# Shaping a minibinder against a Vallitalea hemerythrin

The starting design was a 94-residue helical minibinder that lay with its second and third helices against a hemerythrin family protein from Vallitalea.

Target sequence: MIKWDDKYVLGIDEIDKQHQHLFEVTAKVAELTEDIGQGIDCYDEFMEILKELVDYTLYHFNFEEQFMTSKGYDEDAYQIHQFEHKLFVKKLKKLSEIDFDEDQYENMNNMLTFLVDWIVHHILVVDAKYVNIA

Starting design: SEEEKRKEFKAYMRYAREVLKEIYDIVRDFIENNDDGDWFLEDLKNALKYVFKKFLEVLKYYGNGDIEKALKAIKRVVRMLLRIKEILKFILGQ

Structure prediction before any mutation:
């Protein structure tokens, strides 16, 4: 179960708000995946919230890049952040091309596990660096 | 001491080579086990080109005898390589 915790707060109001929203959307995706595993037909709702998660993640990455440039960013961190952003977007596109015919629960659960793990890691590891800039 | 810094520099140079080899192994293994496994290679190449530019600074400082700056620069290179390795392991599922 994915829950927001005050230890994730970095002290930058807008970044903290965006991180909390990412956790909330990710938790909703996890609920829908569990429902699908119990035989509840919520495929349309899952695809809608997954699109919201992808769109918000891209928005968040763009905000972080603008924030880094406005605060005298570490060029090394910026270059590696762009690399990570590009790979994540490409991975999401490949995952979105998965056929959701039979055996969809296992494929959706694998996708969710990857997304959740990656988003939480991004918040805890990557975004913590902005505290040193501010 | 300066001798301790030279020893530490050599250790970081060796570590950088080891991390780069791990990155190569991760990439090779993924490409060999996936039919369309090259979708990330151009982005990886661009990231490594940036790291290589920073590695040239290491060689410049070391060649000029500035071991303090060379040590700081190689630590930056290692940090970037470790981050690239972590990203690849996460995204490629290694």
């Amino acid at each position: 179960m994915i829950k927001w915790d005050d230890k994730y707060v970095l002290g930058i109001d807008e970044i903290d708000k965006q991180h909390q929203h990412l956790f909330e959307v990710t938790a909703k995706v996890a609920e829908l995946t569990e429902d699908i595993g119990q035989g509840i037909d919520c495929y349309d709702e899952f695809m809608e919230i997954l699109k919201e998660l992808v769109d918000y993640t891209l928005y968040h990455f763009n905000f972080e890049e603008q924030f880094m440039t406005s605060k005298g960013y570490d060029e090394d961190a910026y270059q590696i952040h762009q690399f990570e952003h590009k790979l994540f977007v490409k991975k999401l596109k490949k995952l979105s091309e998965i056929d959701f015919d039979e055996d969809q629960y296992e494929n959706m659960n694998n996708m969710l596990t990857f997304l959740v793990d990656w988003i939480v890691h991004h918040i805890l590891v990557v975004d913590a660096k902005y505290v040193n800039i501010a | 001491s300066e001798e301790e810094k030279r020893k530490e520099f050599k250790a970081y140079m060796r570590y950088a080579r080891e991390v780069l080899k791990e990155i190569y192994d991760i990439v090779r293994d993924f490409i060999e086990n996936n039919d369309d496994g090259d979708w990330f290679l151009e982005d990886l190449k661009n990231a490594l080109k940036y790291v290589f530019k920073k590695f040239l600074e290491v060689l410049k400082y070391y060649g000029n005898g500035d071991i303090e700056k060379a040590l700081k620069a190689i630590k930056r290179v290692v940090r970037m390589l470790l981050r690239i390795k972590e990203i690849l392991k996460f995204i490629l599922g290694q």

The binder's L44, A47, I84, I87 and L88 gathered around the target's F83. Binder helix 2 ran from the target's K94 to its E75 and D76, while helix 3 reached across to the target's W118 and H121. All structures and binding outcomes here came from computational prediction, not from measurement. Edited positions always refer to the binder.

## The charged rim and the hydrophobic centre

Round 1 changed D to N at position 36, K to Y at 54 and R to K at 76. D36 had formed a salt bridge with the target's K94, K54 had grazed its E75 and D76, and R76 had paired with that same aspartate. The edits were predicted to weaken binding, and the start remained the running best. No reliable pose emerged, though removing charges that complemented the target may have contributed.

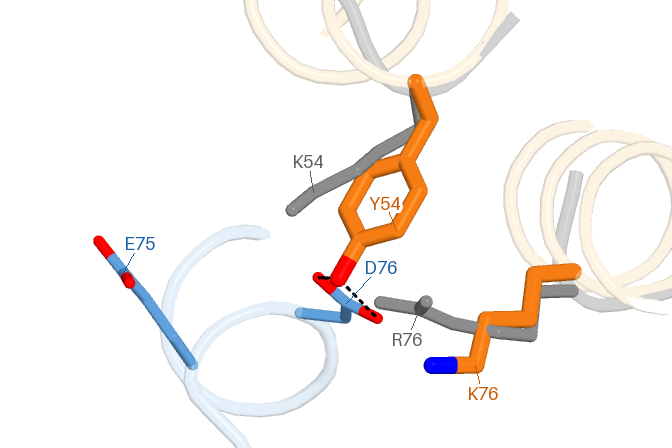
K to Y at 54 and R to K at 76 near the target's E75 and D76, with old side chains gray, new ones orange and target residues blue. The close-ups each come from a single predicted structure, whose polar contacts are dashed; the description keeps to bonds found in a majority of the models.

Round 2 tried L to Q at position 44, I to V at 87 and F to M at 90. L44 and I87 had rested on the target's F83, I87 also on its E84, and F90 on its D117, W118 and H121. Weaker binding was predicted. Q44 and V87 kept the same partners, while M90 lost the target's D117. A polar amide and a shorter side chain probably covered the target's F83 less well.

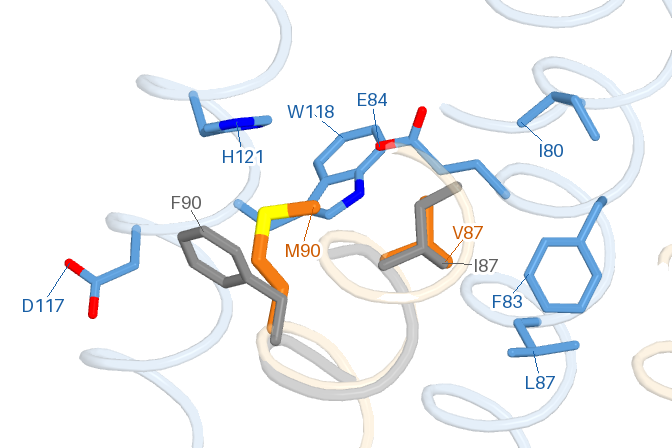
F to M at 90 and I to V at 87 beside the target's F83, E84, W118 and H121.

Round 3 combined D to Y at position 43, Y to R at 50 and I to N at 87. D43 had lain against the target's F83, K86 and L87 and bridged to its K90. Y50 had touched the target's E75 and Q79 and hydrogen-bonded to its D76, and I87 had covered its F83. Predicted binding weakened sharply, with no dependable placement. Asparagine plausibly suited the greasy centre poorly.

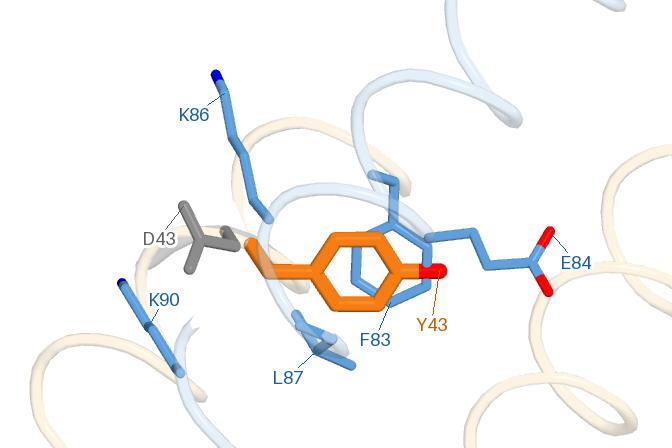
D to Y at 43, overlaid on the earlier pose, near the target's F83, K86, L87 and K90.

In round 4 the edits were D to A at position 43, R to L at 76, R to K at 83 and F to A at 90. The first three residues had formed salt bridges with the target's K90, D76 and E84 respectively, and F90 had leaned on its W118. This set was predicted to weaken binding greatly. The pose was uncertain, and shedding charge pairs and nonpolar surface together may have been too costly.

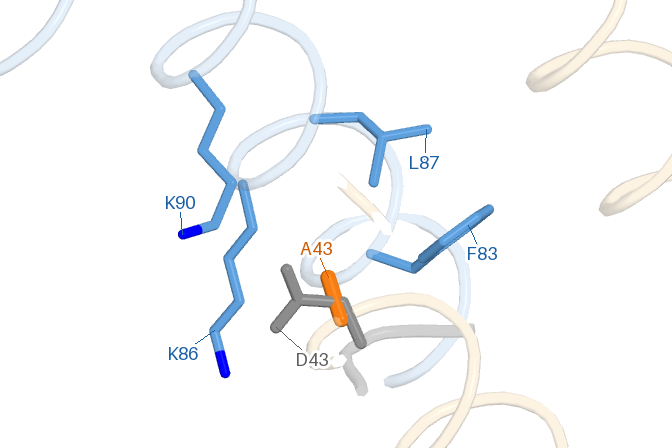
D to A at 43 with the target's F83, K86, L87 and K90.

Round 5 introduced Y to Q at position 50, E to N at 86, I to K at 87 and F to N at 90. The old residues had met the target's D76, H121, F83 and W118 respectively, the first two through hydrogen bonds. Binding was predicted to become much weaker, and no convincing complex formed. Trading rings and a hydrophobic branch for polar groups likely left little to bury.

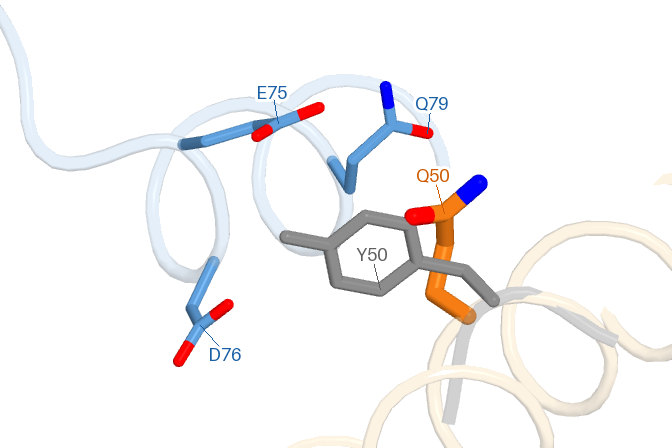
Y to Q at 50, laid onto the earlier pose, beside the target's E75, D76 and Q79.

Round 6 changed K to N at position 54 and R to F at 76, both near the target's D76, along with I to L at 87 and F to M at 90, over its F83 and W118. The prediction was a large weakening of binding, without a trustworthy pose. Two positive charges had left an acidic patch, and leucine may have fitted differently from isoleucine despite their equal size.

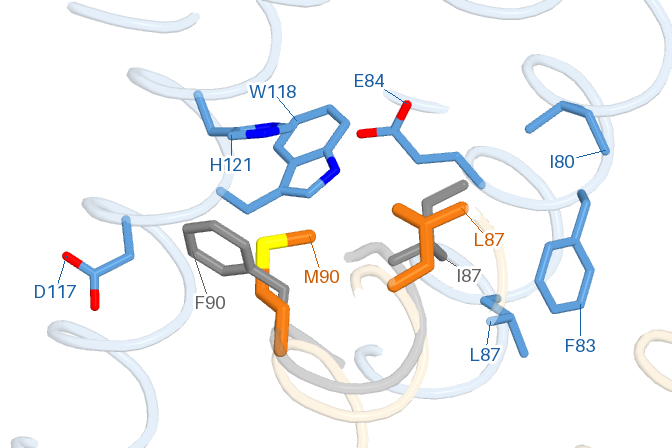
F to M at 90 and I to L at 87 among the target's F83, E84, W118 and H121.

## The acidic patch and the face around target H121

Round 7 made the edits D to E at position 36 and R to M at 76, replacing the salt-bridge partners of the target's K94 and D76. Predicted binding was essentially unchanged, so the start stayed the running best. E36 only brushed the target's K91 and K94, and M76 rested against its D76. The binder's K54 now paired with that aspartate, perhaps compensating for the arginine.

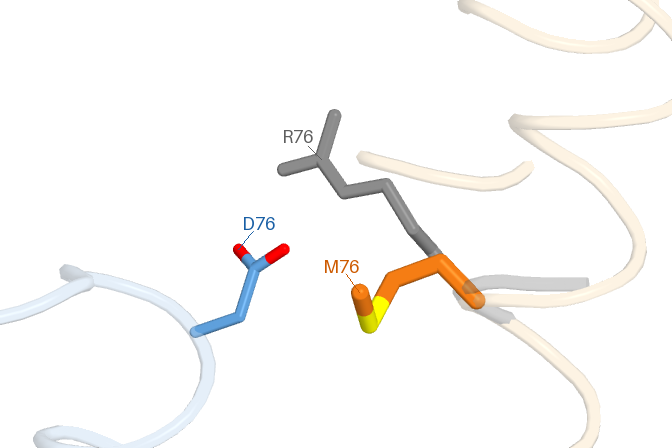
R to M at 76 next to the target's D76.

Round 8 brought A to W at position 47, Y to L at 50, R to E at 83 and E to Q at 86. A47 had faced the target's F83, Y50 its D76, R83 its I80 and E84, and E86 its H121. These edits were predicted to weaken binding severely, and the binder could not be placed with confidence. Tryptophan may have crowded the centre, and the new glutamate may have repelled the target's E84.

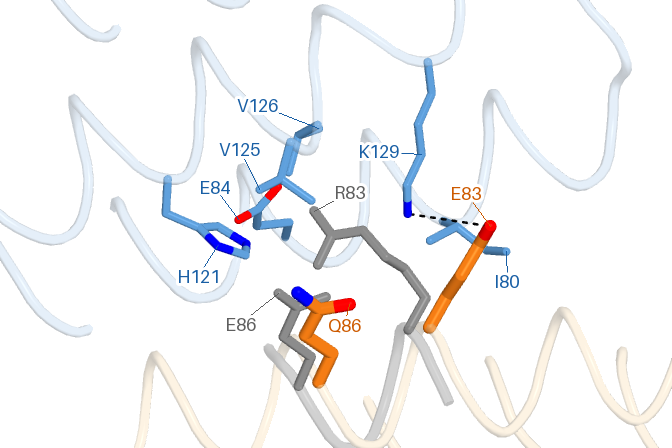
R to E at 83 and E to Q at 86 near the target's I80, E84, H121 and K129.

Round 9 changed F to M at position 40, K to R at 54, R to W at 79 and F to I at 90. F40 had touched the target's L87, K54 had skimmed its E75 and D76, R79 had lacked a steady partner, and F90 had covered its D117, W118 and H121. The set was predicted to strengthen binding and became the running best. M40 kept the target's L87, and I90 its W118 and H121. R54 formed salt bridges with the target's E75 and D76, W79 settled on its D76 and A77, and R76 also reached its D74. Fuller engagement of the acidic patch probably helped, though no edit was tested alone.

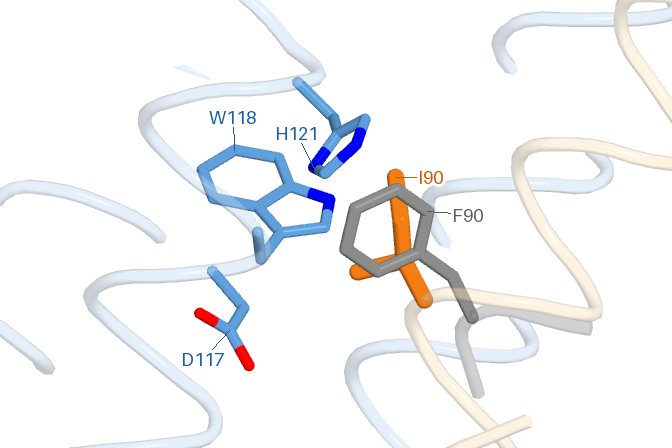
F to I at 90 against the target's D117, W118 and H121.

Round 10 tried M to R at position 80, R to P at 83, I to F at 90 and I to V at 91. M80 and R83 had shared the target's I80, I90 had met its W118 and H121, and I91 its L87, F88, K91 and F114. Much weaker binding was predicted. R80 gained a salt bridge to the target's D74, but P83 made only glancing contact, F90 missed the target's W118, and V91 lost its F88 and F114. Proline may also have distorted helix 3.

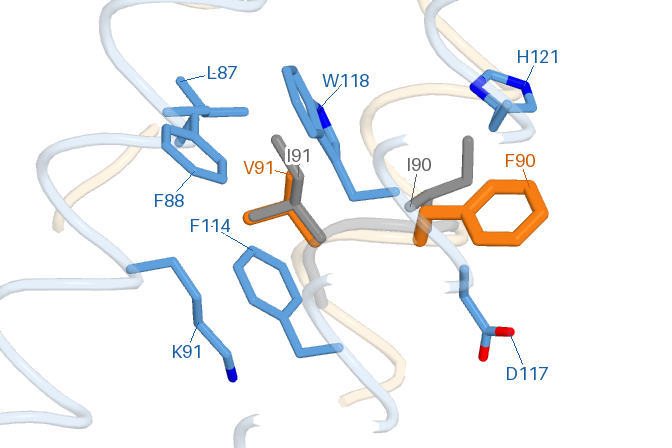
I to V at 91 and I to F at 90 with the target's L87, F88, F114 and W118.

In round 11 came R to S at position 76 and R to T at 83. R76 had bridged to the target's D74 and D76. R83 had touched the target's I80 and paired with its E84, but also sat near its like-charged K129. Binding was predicted to strengthen, and both edits entered the running best. S76 hydrogen-bonded to the target's D76, T83 stayed on its I80, and W79 shifted from its D76 to its I80 and K129. Smaller neighbours and less repulsion may have let the tryptophan settle.

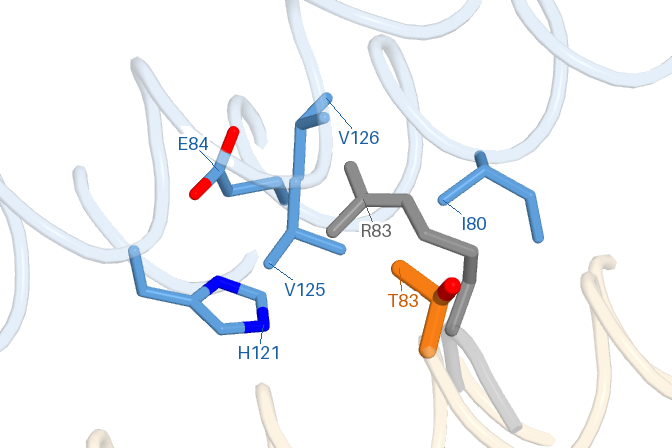
R to T at 83 beside the target's I80, E84 and V125.

## Around target F83 and the neighbouring lysines

Round 12 combined D to R at position 43, E to Y at 86, I to V at 87 and I to E at 91. These residues had contacted the target's K90, H121, F83 and L87 respectively. The variant was predicted to weaken binding drastically and found no reliable pose. Arginine among the target's lysines and glutamate on a largely nonpolar patch were both plausible liabilities.

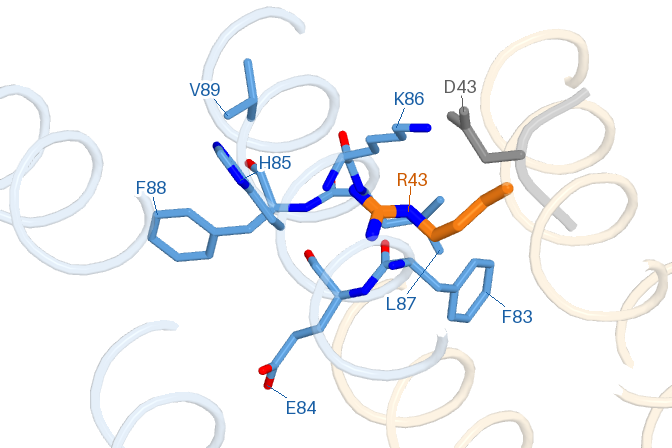
D to R at 43, superposed on the earlier pose, near the target's F83, K86 and L87.

Round 13 changed T to K at position 83, E to P at 86, I to L at 87 and I to Y at 90. T83 had touched the target's I80, E86 its H121, I87 its F83 and E84, and I90 its F114, D117, W118 and H121. A steep weakening of binding was predicted. K83 and L87 retained their partners, but P86 had no steady contact and Y90 merely skimmed its site. Another proline within helix 3 may have disturbed the packing.

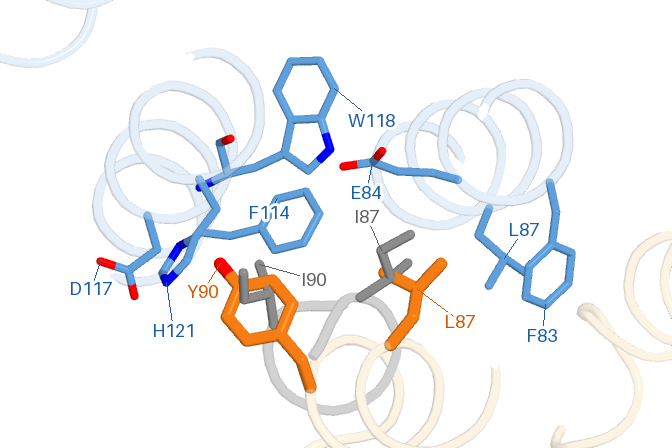
I to L at 87 and I to Y at 90 with the target's F83, F114, W118 and H121.

Round 14 tested D to Y at position 43 and A to M at 47, both over the target's F83, with W to Q at 79 and M to S at 80, both on its I80. Together they were predicted to weaken binding markedly, leaving the pose unresolved. They likely crowded the first site while stripping cover from the second.

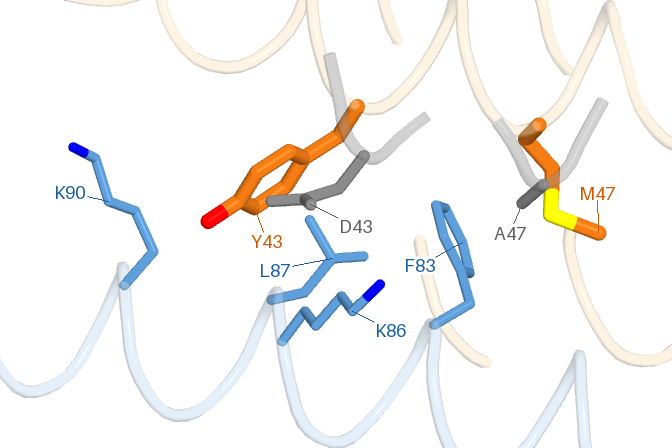
D to Y at 43 and A to M at 47 near the target's F83, K86, L87 and K90.

Round 15 made the edits V to A at position 27, E to G at 86 and L to S at 88. V27 had made no lasting target contact, E86 had rested on the target's H121, and L88 on its F83. Stronger binding was predicted, making this the running best. A27 stayed off the interface, and G86 and S88 only grazed the old partners. I87 gained the target's V126 and D43 pressed against its K90, while M40 left its L87. These contacts did not clearly explain the gain.

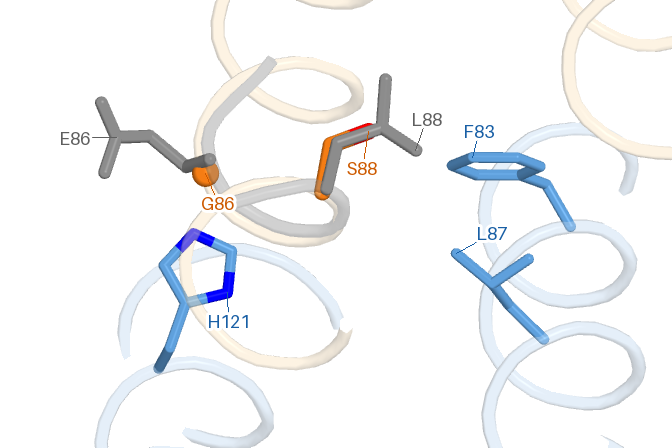
L to S at 88 and E to G at 86 by the target's F83, L87 and H121.

Round 16 changed L to A at position 44, S to T at 76, I to L at 84 and I to K at 87. S76 had hydrogen-bonded to the target's D76, and the other three had surrounded its F83. Predicted binding weakened heavily, with no credible placement. Thinning the hydrophobic cluster and pushing a charge into it were the likeliest causes.

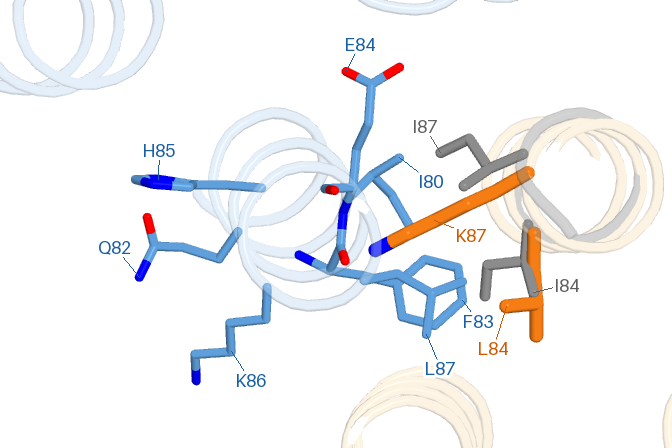
I to K at 87 and I to L at 84, set onto the earlier pose, around the target's I80, F83 and E84.

Round 17 introduced M to K at position 13, G to D at 37, D to P at 43 and K to R at 89. Only D43 had steadily touched the target, at its F83 and through a salt bridge to its K90. The edits were predicted to strengthen binding and were kept. D37 formed a salt bridge with the target's K94, P43 nestled against its F83, K86, L87 and K90, and M40 gained its K90 and K94. K13 and R89 made no steady contact. The new charge pair may have helped, and proline is more easily tolerated near the start of a helix.

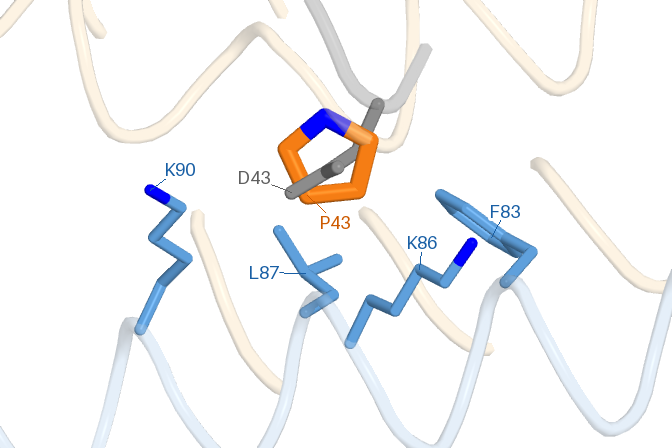
D to P at 43 against the target's F83, K86, L87 and K90.

## The whole interface

The best design overall carried the edits of rounds 9, 11, 15 and 17. It had a confidently modelled interface and was predicted to bind far more strongly than the start.

Final design: SEEEKRKEFKAYKRYAREVLKEIYDIARDFIENNDDDDWMLEPLKNALKYVFKRFLEVLKYYGNGDIEKALKAIKSVVWMLLTIKGISRIILGQ

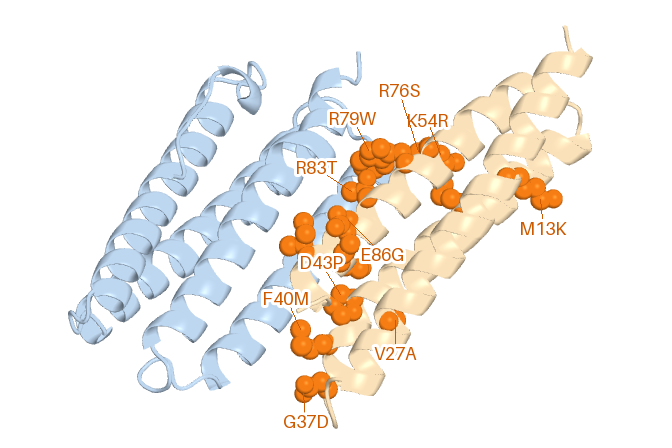
The final complex, with the target pale blue, the binder pale orange and side chains that differ from the start as orange spheres.

The predictions favored a close nonpolar fit around the target's F83, built from the binder's P43, L44, A47, I84 and I87. Every variant that replaced I87 fared worse, though always alongside other edits. They also favored isoleucines at binder positions 90 and 91, against the target's W118, H121, L87 and F88, and the binder's W79, M80 and small T83 over the target's I80.

At the edges, the favored design offered Y50, R54 and S76 to the target's D76 as hydrogen-bond donors and a positive charge, while the binder's D37 and M40 met the target's K94. Salt bridges alone were a poor guide, since several disappeared as predicted binding improved. The predictions argued against bulky side chains at binder positions 43 and 47, polar or charged ones at 87 and 91, loss of the tyrosine at 50, and proline within helix 3.